Interviewer: The target is a bacterial cyclic nucleotide-binding domain-containing protein.

Target sequence: MSTTIEIFKYEKNVEYYAAGDTIFSAGDDGHYMYVIQDGEVEVLVDEKVLDSLGPGGVFGEMALIDKSPRTATVRARSDCRVVPIDEARFMNHVHRTPFFAIQVMRIMNERLRRRMVEAGAR

Starting binder: QNFVEFKDLSDEEKKEVLSEELEQDMRILRKFLKFFRKSKYGHDEAIKLAKKYLKKYKKIYKKLNQ

Structure prediction before any mutation:
């Protein structure tokens, strides 16, 4: 569980998506990152599947940095529930519990590590 | 049905994707450090982790762009 976010497990403020739905597309304006409460999503760039994420996973975190358009498309792989988190909500959690930021950083690092292995382990 | 998986990309495409991801992740880590240093809470572990990852990612980024 060190690489998943569990504090939103019972969150009621959720968005529902059916399998095959697009949560956001590359080029969209983005204001939220998301934590997956249930189900699976996939991350796509130029019709390439770069990642698949399950419960406690994080996507769209670039919205916390700047107001750049989305760099990827995220699609529901199964029926799913996701928790939208804007910058203010994110900063409130970080301020109150440093552990939340550590979890996000560990998730980012694990994602990069997997991609490095896939690129170099051959 | 999936189209193209990351593992099946060309070496050049993989390098481009990784470089962009590293750049984005480094920007996020710098923002986290800014927040941690302004807070009065004991964020020492979070600061150390952010610094550790940032140093690691800078090294990888330089290697990819040689």
């Amino acid at each position: 569980m060190s690489t998943t976010i569990e504090i939103f497990k019972y969150e009621k403020n959720v968005e529902y998506y059916a399998a095959g739905d697009t949560i956001f597309s590359a080029g969209d304006d983005g204001h939220y990152m998301y934590v997956i409460q249930d189900g699976e999503v996939e991350v796509l760039v130029d019709e390439k599947v770069l990642d698949s994420l399950g419960p406690g996973g994080v996507f769209g975190e670039m919205a916390l940095i700047d107001k750049s358009p989305r760099t990827a498309t995220v699609r529901a792989r199964s029926d799913c529930r996701v928790v939208p988190i804007d910058e203010a909500r994110f900063m409130n959690h970080v301020h109150r519990t440093p552990f939340f930021a550590i979890q996000v950083m560990r998730i980012m690092n694990e994602r990069l590590r997997r991609r490095m292995v896939e690129a170099g382990a051959r | 049905q999936n189209f193209v998986e990351f593992k099946d990309l060309s070496d050049e495409e993989k390098k481009e994707v990784l470089s962009e991801e590293l750049e984005q992740d480094m920007r996020i880590l710098r923002k986290f450090l800014k927040f941690f240093r302004k807070s009065k809470y004991g964020h020492d572990e979070a600061i150390k982790l952010a610094k550790k990852y940032l140093k690691k990612y800078k090294k990888i980024y330089k290697k990819l762009n040689q």

No binder here has been made or tested; all structures and binding effects are predictions.

F3P changes a binder loop residue resting on target Glu47. Would this candidate be preferred over the starting baseline?

Designer: No; neither is predicted to bind better. Proline makes no lasting contact, so that touch on Glu47 seems dispensable.

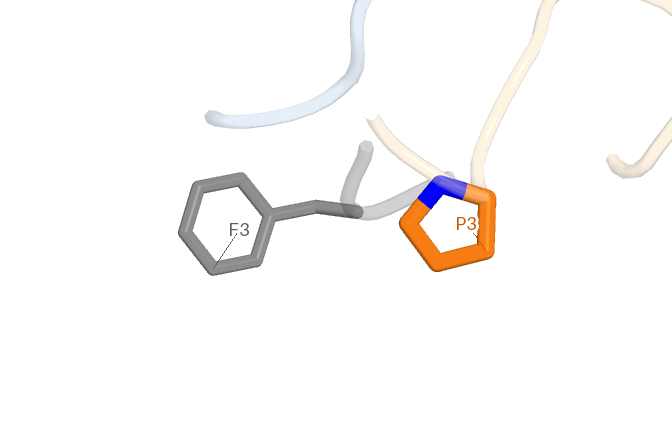
F3P, old side chain gray and new orange, with no target residue (blue elsewhere) near enough to draw. Here and below, any dashes link polar atoms that lie close in one sampled model; only those that persist from model to model count as bonds in the text.

Interviewer: A46T, in helix 2, replaces an alanine against target Ile102. Gain, loss, or wash?

Designer: A predicted wash. Threonine keeps that contact and reaches target Pro98, apparently without benefit.

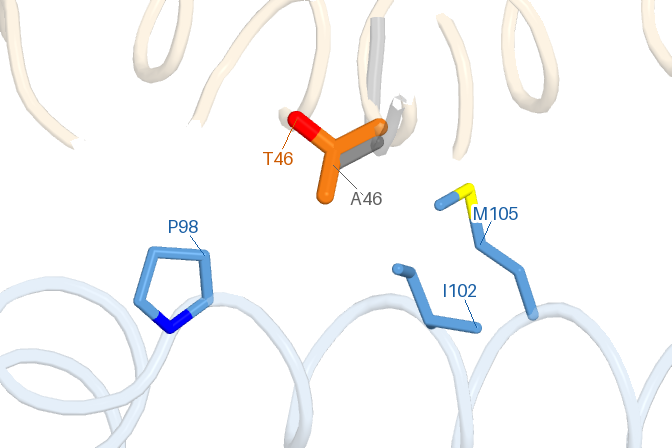
A46T with target Pro98, Ile102 and Met105.

Interviewer: In the binder's opening loop, Phe6 pairs backbones with target Val49 and touches Leu50 and Arg115, while Lys7 grazes target Glu118. On the helices, Gln24 meets target Met62, and Tyr53 target Met105 and Asn109. Is F6L, K7W, Q24L and Y53L together harmful or helpful?

Designer: Very harmful, by prediction. No reliable pose emerges, and no single edit can be blamed.

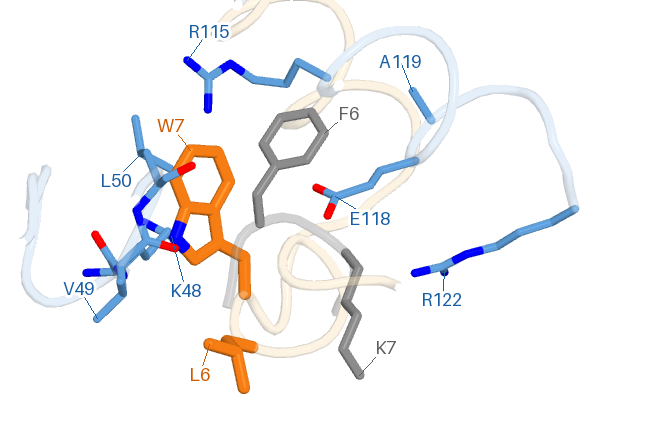
F6L and K7W on the earlier pose, with target Val49, Leu50 and Glu118.

Interviewer: Binder Lys31, in helix 1, salt-bridges target Glu87 and hydrogen-bonds to Leu64's backbone; loop Gly42 grazes target Pro98. What happens with Q24F, K31L, G42L and Y53S?

Designer: Predicted binding goes down. Phe24 meets target Val58 and Glu61, and Ser53 hydrogen-bonds to target Asn109. But Leu31 offers only nonpolar contact, and the binder shifts, losing its backbone bonds to target Val49. Either could matter.

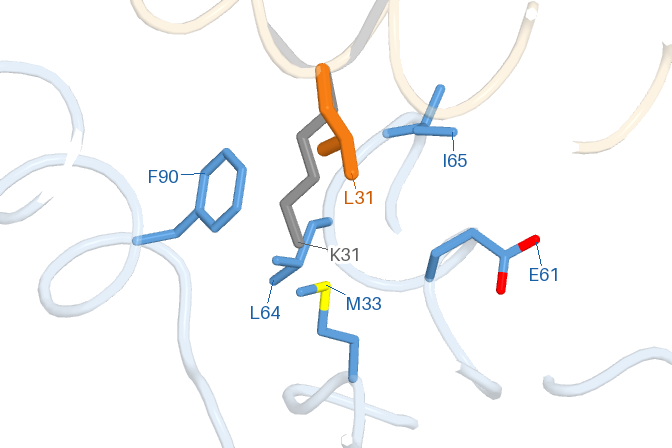
K31L with target Leu64, Ile65 and Phe90.

Interviewer: Binder Glu5 touches target Val49, and helix 1's Phe36 covers target Val94, Ala101 and Met105. In helix 2, Glu45 grazes target Ile102 and Ala50 meets target Met105. Summarise the consequence of E5K, F36S, E45Q and A50L.

Designer: Greatly reduced predicted binding, with no dependable pose. Serine may uncover the hydrophobic patch, or leucine may crowd it.

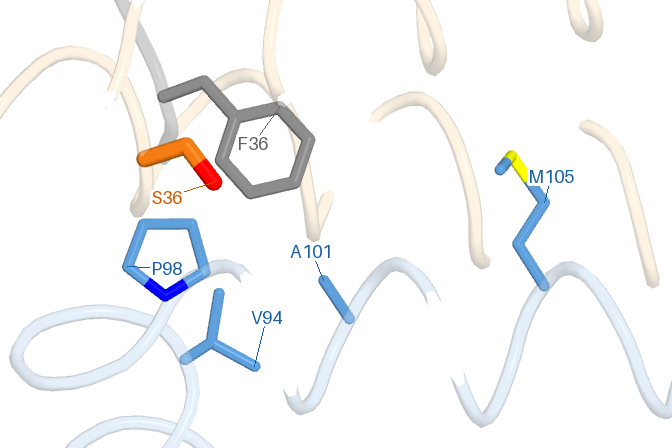
F36S with target Val94, Ala101 and Met105.

Interviewer: Helix 1's Glu13 brushes target Lys48; helix 2's Ile60 contacts target Met116. Would E13W, K31F, Y53Q and I60M be preferred?

Designer: No, the baseline is predicted to bind better. Every new side chain finds contact, with Phe31 against target Ile65 and Met91, but perhaps not enough to replace lysine's polar bonds.

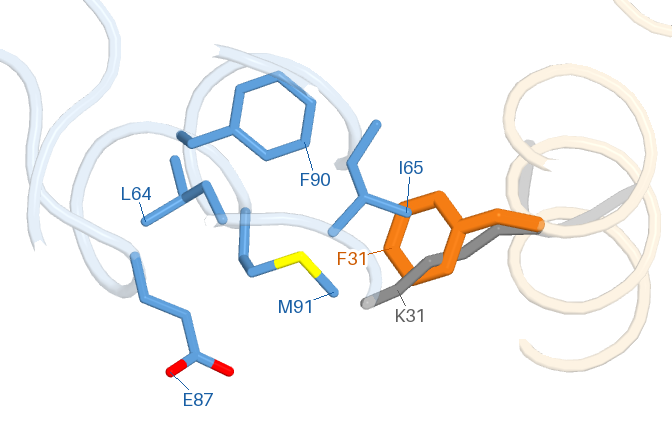
K31F with target Ile65, Glu87 and Met91.

Interviewer: L18R replaces a helix 1 leucine lying against target Arg115 and Met116. Gain, loss, or wash?

Designer: A large predicted loss. Arginine salt-bridges target Glu118, but leaves Met116 and puts positive charge beside Arg115. Repulsion and lost packing probably outweigh the bridge.

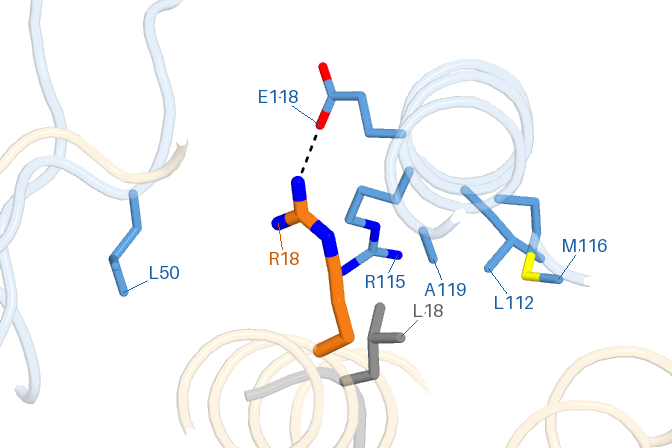
L18R with target Arg115, Met116 and Glu118.

Interviewer: One helical turn along, binder Leu22 touches target Leu112. Is L22H harmful or helpful?

Designer: Severely harmful, the prediction suggests. There is no trustworthy pose, but polar histidine plausibly suits that hydrophobic spot poorly.

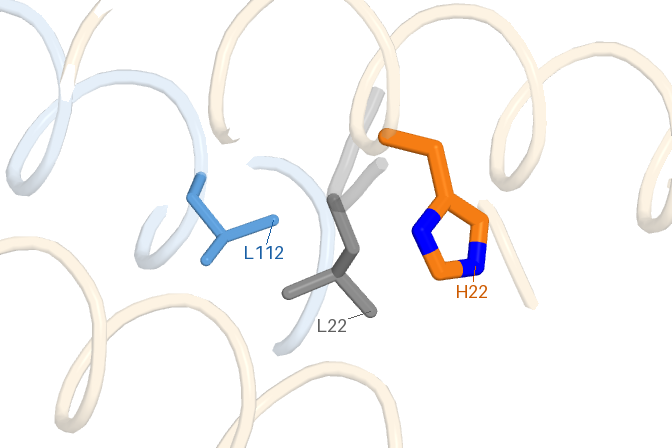
L22H on the earlier pose, with target Leu112.

Interviewer: Binder loop residue Val4 pairs backbones with target Val49. What happens with V4T, K31M, A50K and Y53N?

Designer: Expected binding falls sharply, and the pose is uncertain. Removing the bridge to target Glu87, or placing charge against Met105, could contribute.

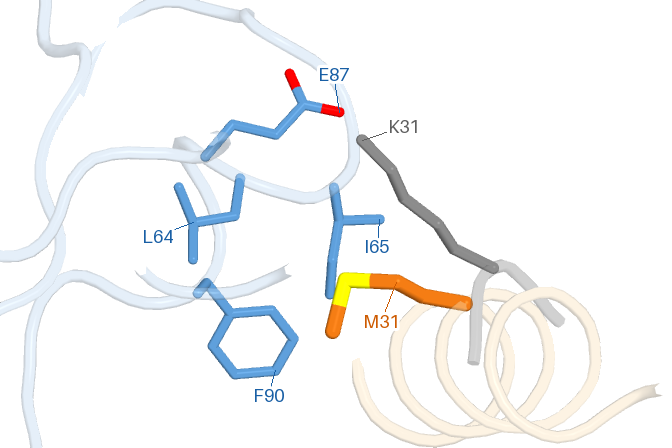
K31M with target Leu64, Ile65 and Glu87.

Interviewer: Summarise the consequence of A46F, again beside target Ile102.

Designer: Reduced predicted binding. The ring reaches target Ala101 and Met105, while binder Phe36 loses both. This site seems to have room for threonine, whereas phenylalanine displaces a neighbour.

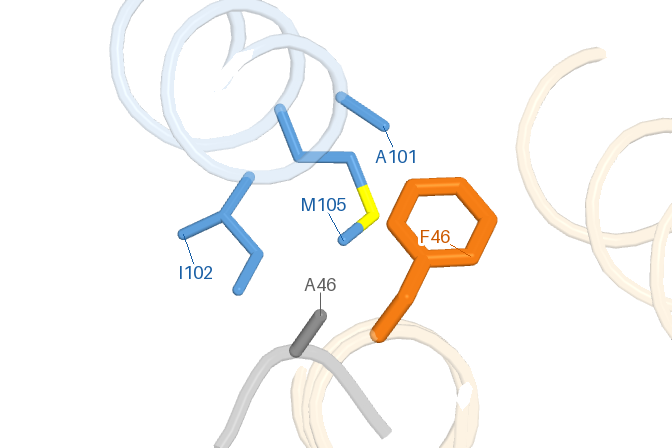
A46F with target Ala101, Ile102 and Met105.

Interviewer: In helix 1, Arg27 skims target Met62, Ile65 and Asp66, and Phe35 contacts target Met91. Would K7L, L18G, R27E and F35L be preferred?

Designer: No, the baseline is predicted to bind far better. No clear pose forms. Glycine could cost both packing and helix stability, though its effect isn't isolated.

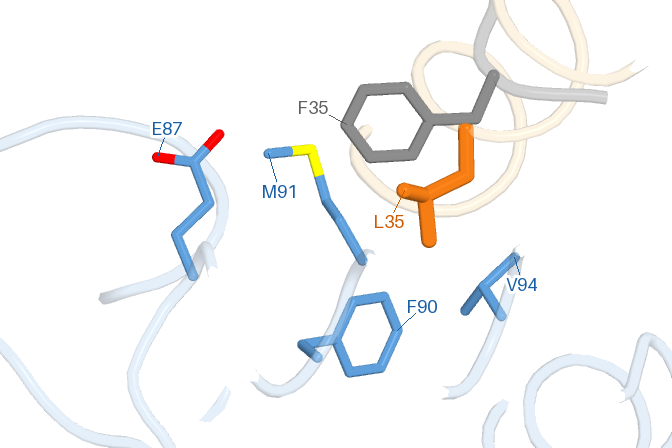
F35L on the earlier pose, with target Phe90, Met91 and Val94.

Interviewer: H43L changes a histidine touching target Pro98, in the loop between the binder's helices. Gain, loss, or wash?

Designer: A predicted gain, so H43L joins the baseline. Leucine keeps target Pro98 and adds Val94, probably covering this nonpolar patch better.

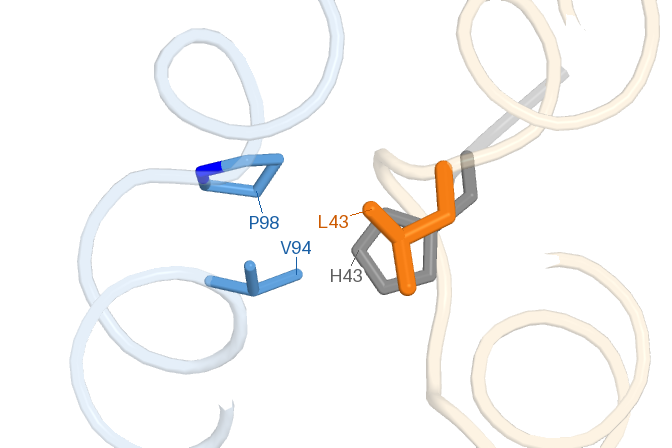
H43L with target Val94 and Pro98.

Interviewer: Helix 1's Glu21 now bridges target Arg111 and Arg115, Gln24 hydrogen-bonds to target Thr71, and terminal Gln1 has no stable partner. Is Q1H, V4I, E21I and Q24E together harmful or helpful?

Designer: Very harmful, as modelled. Ile21 touches target Leu50 and Arg115, but the salt bridges and Thr71 bond vanish, and binder Phe6 loses its backbone bond. Packing seems a poor substitute here.

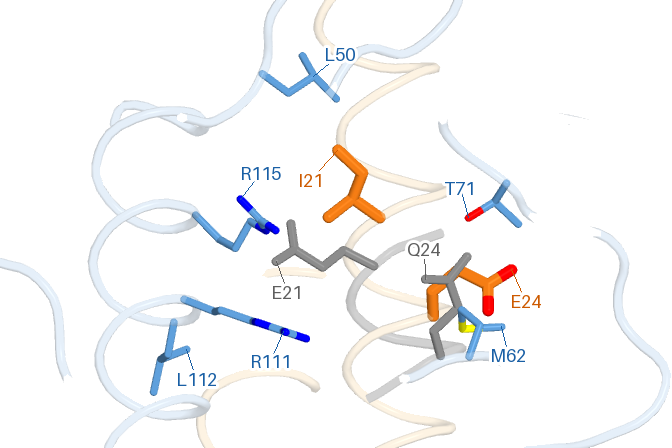
E21I and Q24E with target Thr71, Arg111 and Arg115.

Interviewer: Helix 1's Asp25 touches target Met108 near the likewise negative Glu61, and binder Phe35 now covers target Met91 and Val94. What happens with D25N, R27A, F35M and Y53L?

Designer: Predicted binding goes up, and all four enter the baseline. Asn25 keeps target Met108 without the charge clash, while Met35 spans target Glu87, Phe90 and Met91. Ala27 hardly engages, and Leu53 retains target Asn109. Relieved repulsion and methionine's flexible fit are plausible reasons, but can't be separated.

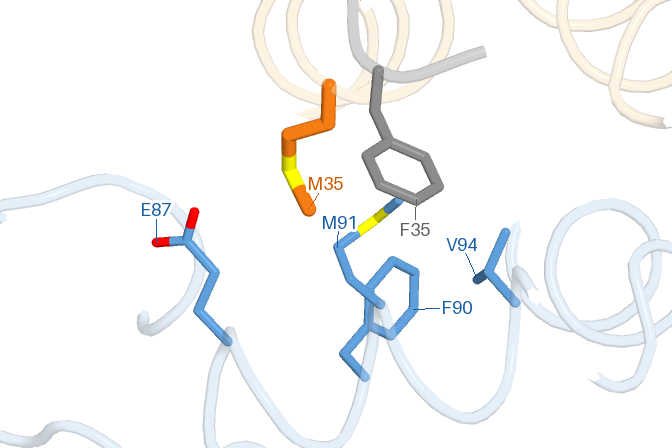
F35M with target Glu87, Phe90 and Met91.

Interviewer: Binder Phe3 now rests on target Leu44, Glu47, Val49 and Arg75. In helix 1, Lys14 meets target Ala119, and Phe32 target Leu64, Phe90, Val104 and Met105. Summarise F3V, F6R, K14Y and F32Y.

Designer: Much reduced predicted binding. Both tyrosines keep the old contacts, but Val3 nearly disengages, Arg6 retains only target Glu118, and binder Val4 loses its backbone bonds. The loosened loop is the likelier cause.

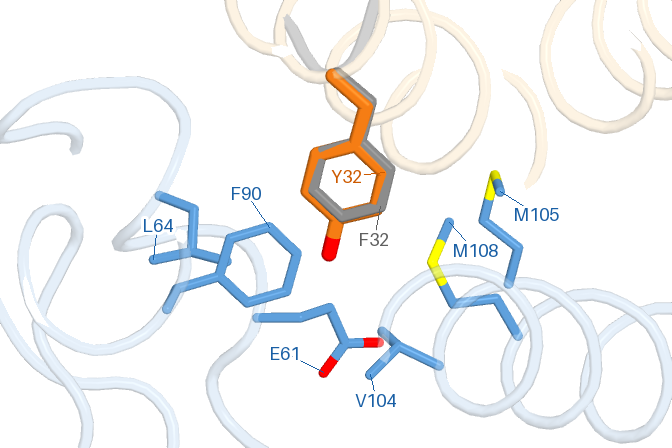
F32Y with target Leu64, Phe90, Val104 and Met105.

Interviewer: Helix 2's Tyr57 hydrogen-bonds to target Asn109 and touches Leu112, while binder Gly42 lacks a regular partner. Would F3I, V4Q, G42M and Y57M be preferred?

Designer: No, the baseline is expected to bind far better. Gln4 preserves the backbone pairing and Met42 stays unengaged. Ile3 loses target Glu47 and Arg75, and Met57 loses the hydrogen bond; either may be costly.

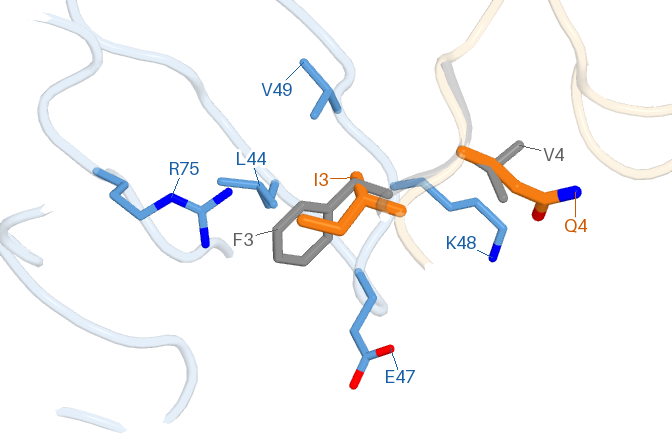
F3I and V4Q with target Leu44, Glu47, Val49 and Arg75.

Interviewer: V4G, L18M, F32M and L53V alter residues touching, respectively, target Val49, Met116, Phe90 and Asn109. Gain, loss, or wash?

Designer: A large predicted loss. Met18 keeps its partners, but Gly4 loses its backbone bonds, Met32 leaves target Leu64 and Val104, and Val53 scarcely reaches target Asn109. A floppier loop and thinner packing may combine.

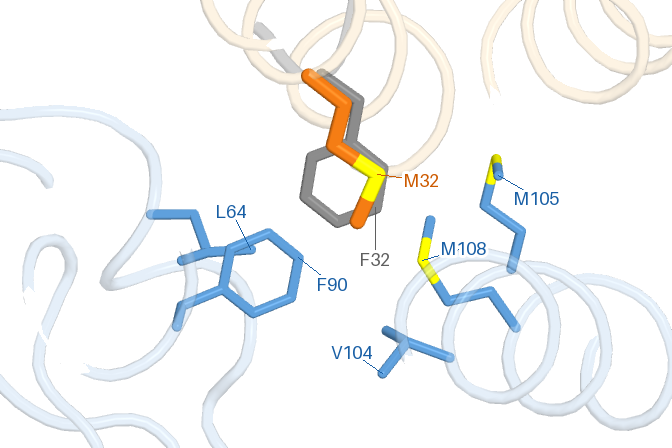
F32M with target Leu64, Phe90 and Val104.

Interviewer: Helix 2's Lys63 has no persistent target contact. Is K63R harmful or helpful?

Designer: Neither, by prediction. Arginine also stays unengaged, and the baseline stands.

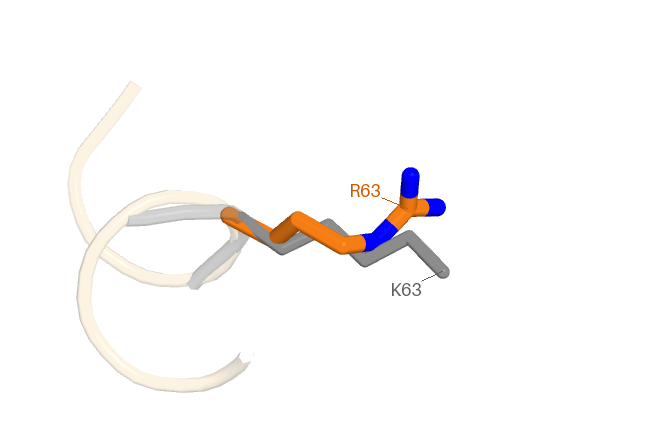
K63R, with no target residue near enough to draw.

Interviewer: Which design comes out best overall?

Designer: The one carrying D25N, R27A, F35M, H43L and Y53L, predicted to bind better than the start: QNFVEFKDLSDEEKKEVLSEELEQNMAILRKFLKMFRKSKYGLDEAIKLAKKLLKKYKKIYKKLNQ

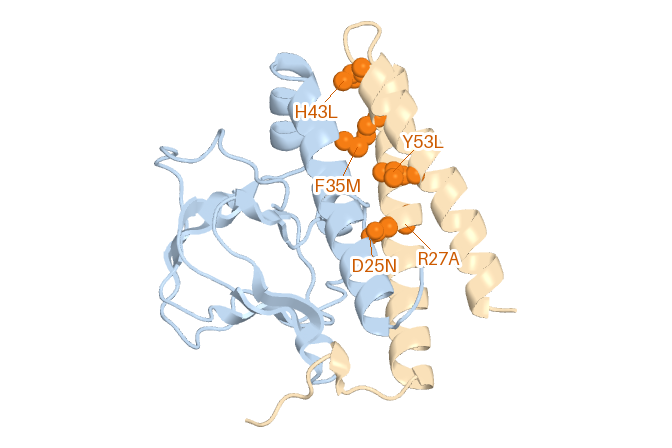
The final complex, target pale blue and binder pale orange, with changed side chains as orange spheres.

Interviewer: What does this target want from a binder?

Designer: The predictions favor a hydrophobic face against the target's helices. Single edits support leucine at binder positions 18, 22 and 43, facing target Met116, Leu112 and the Val94–Pro98 patch, and a small residue at 46.

Grouped edits suggest, less firmly, aromatic binder residues at 32 and 36, methionine at 35, and an opening loop whose Phe3, Val4 and Phe6 hold it along the target strand around Val49. They also favor matched polar groups: binder Glu21 with target Arg115, Lys31 with target Glu87, Tyr57 with target Asn109, and neutral Asn25 near target Glu61.

They disfavor like charges side by side, polar groups on hydrophobic patches, and bulk that displaces a neighbour's contacts.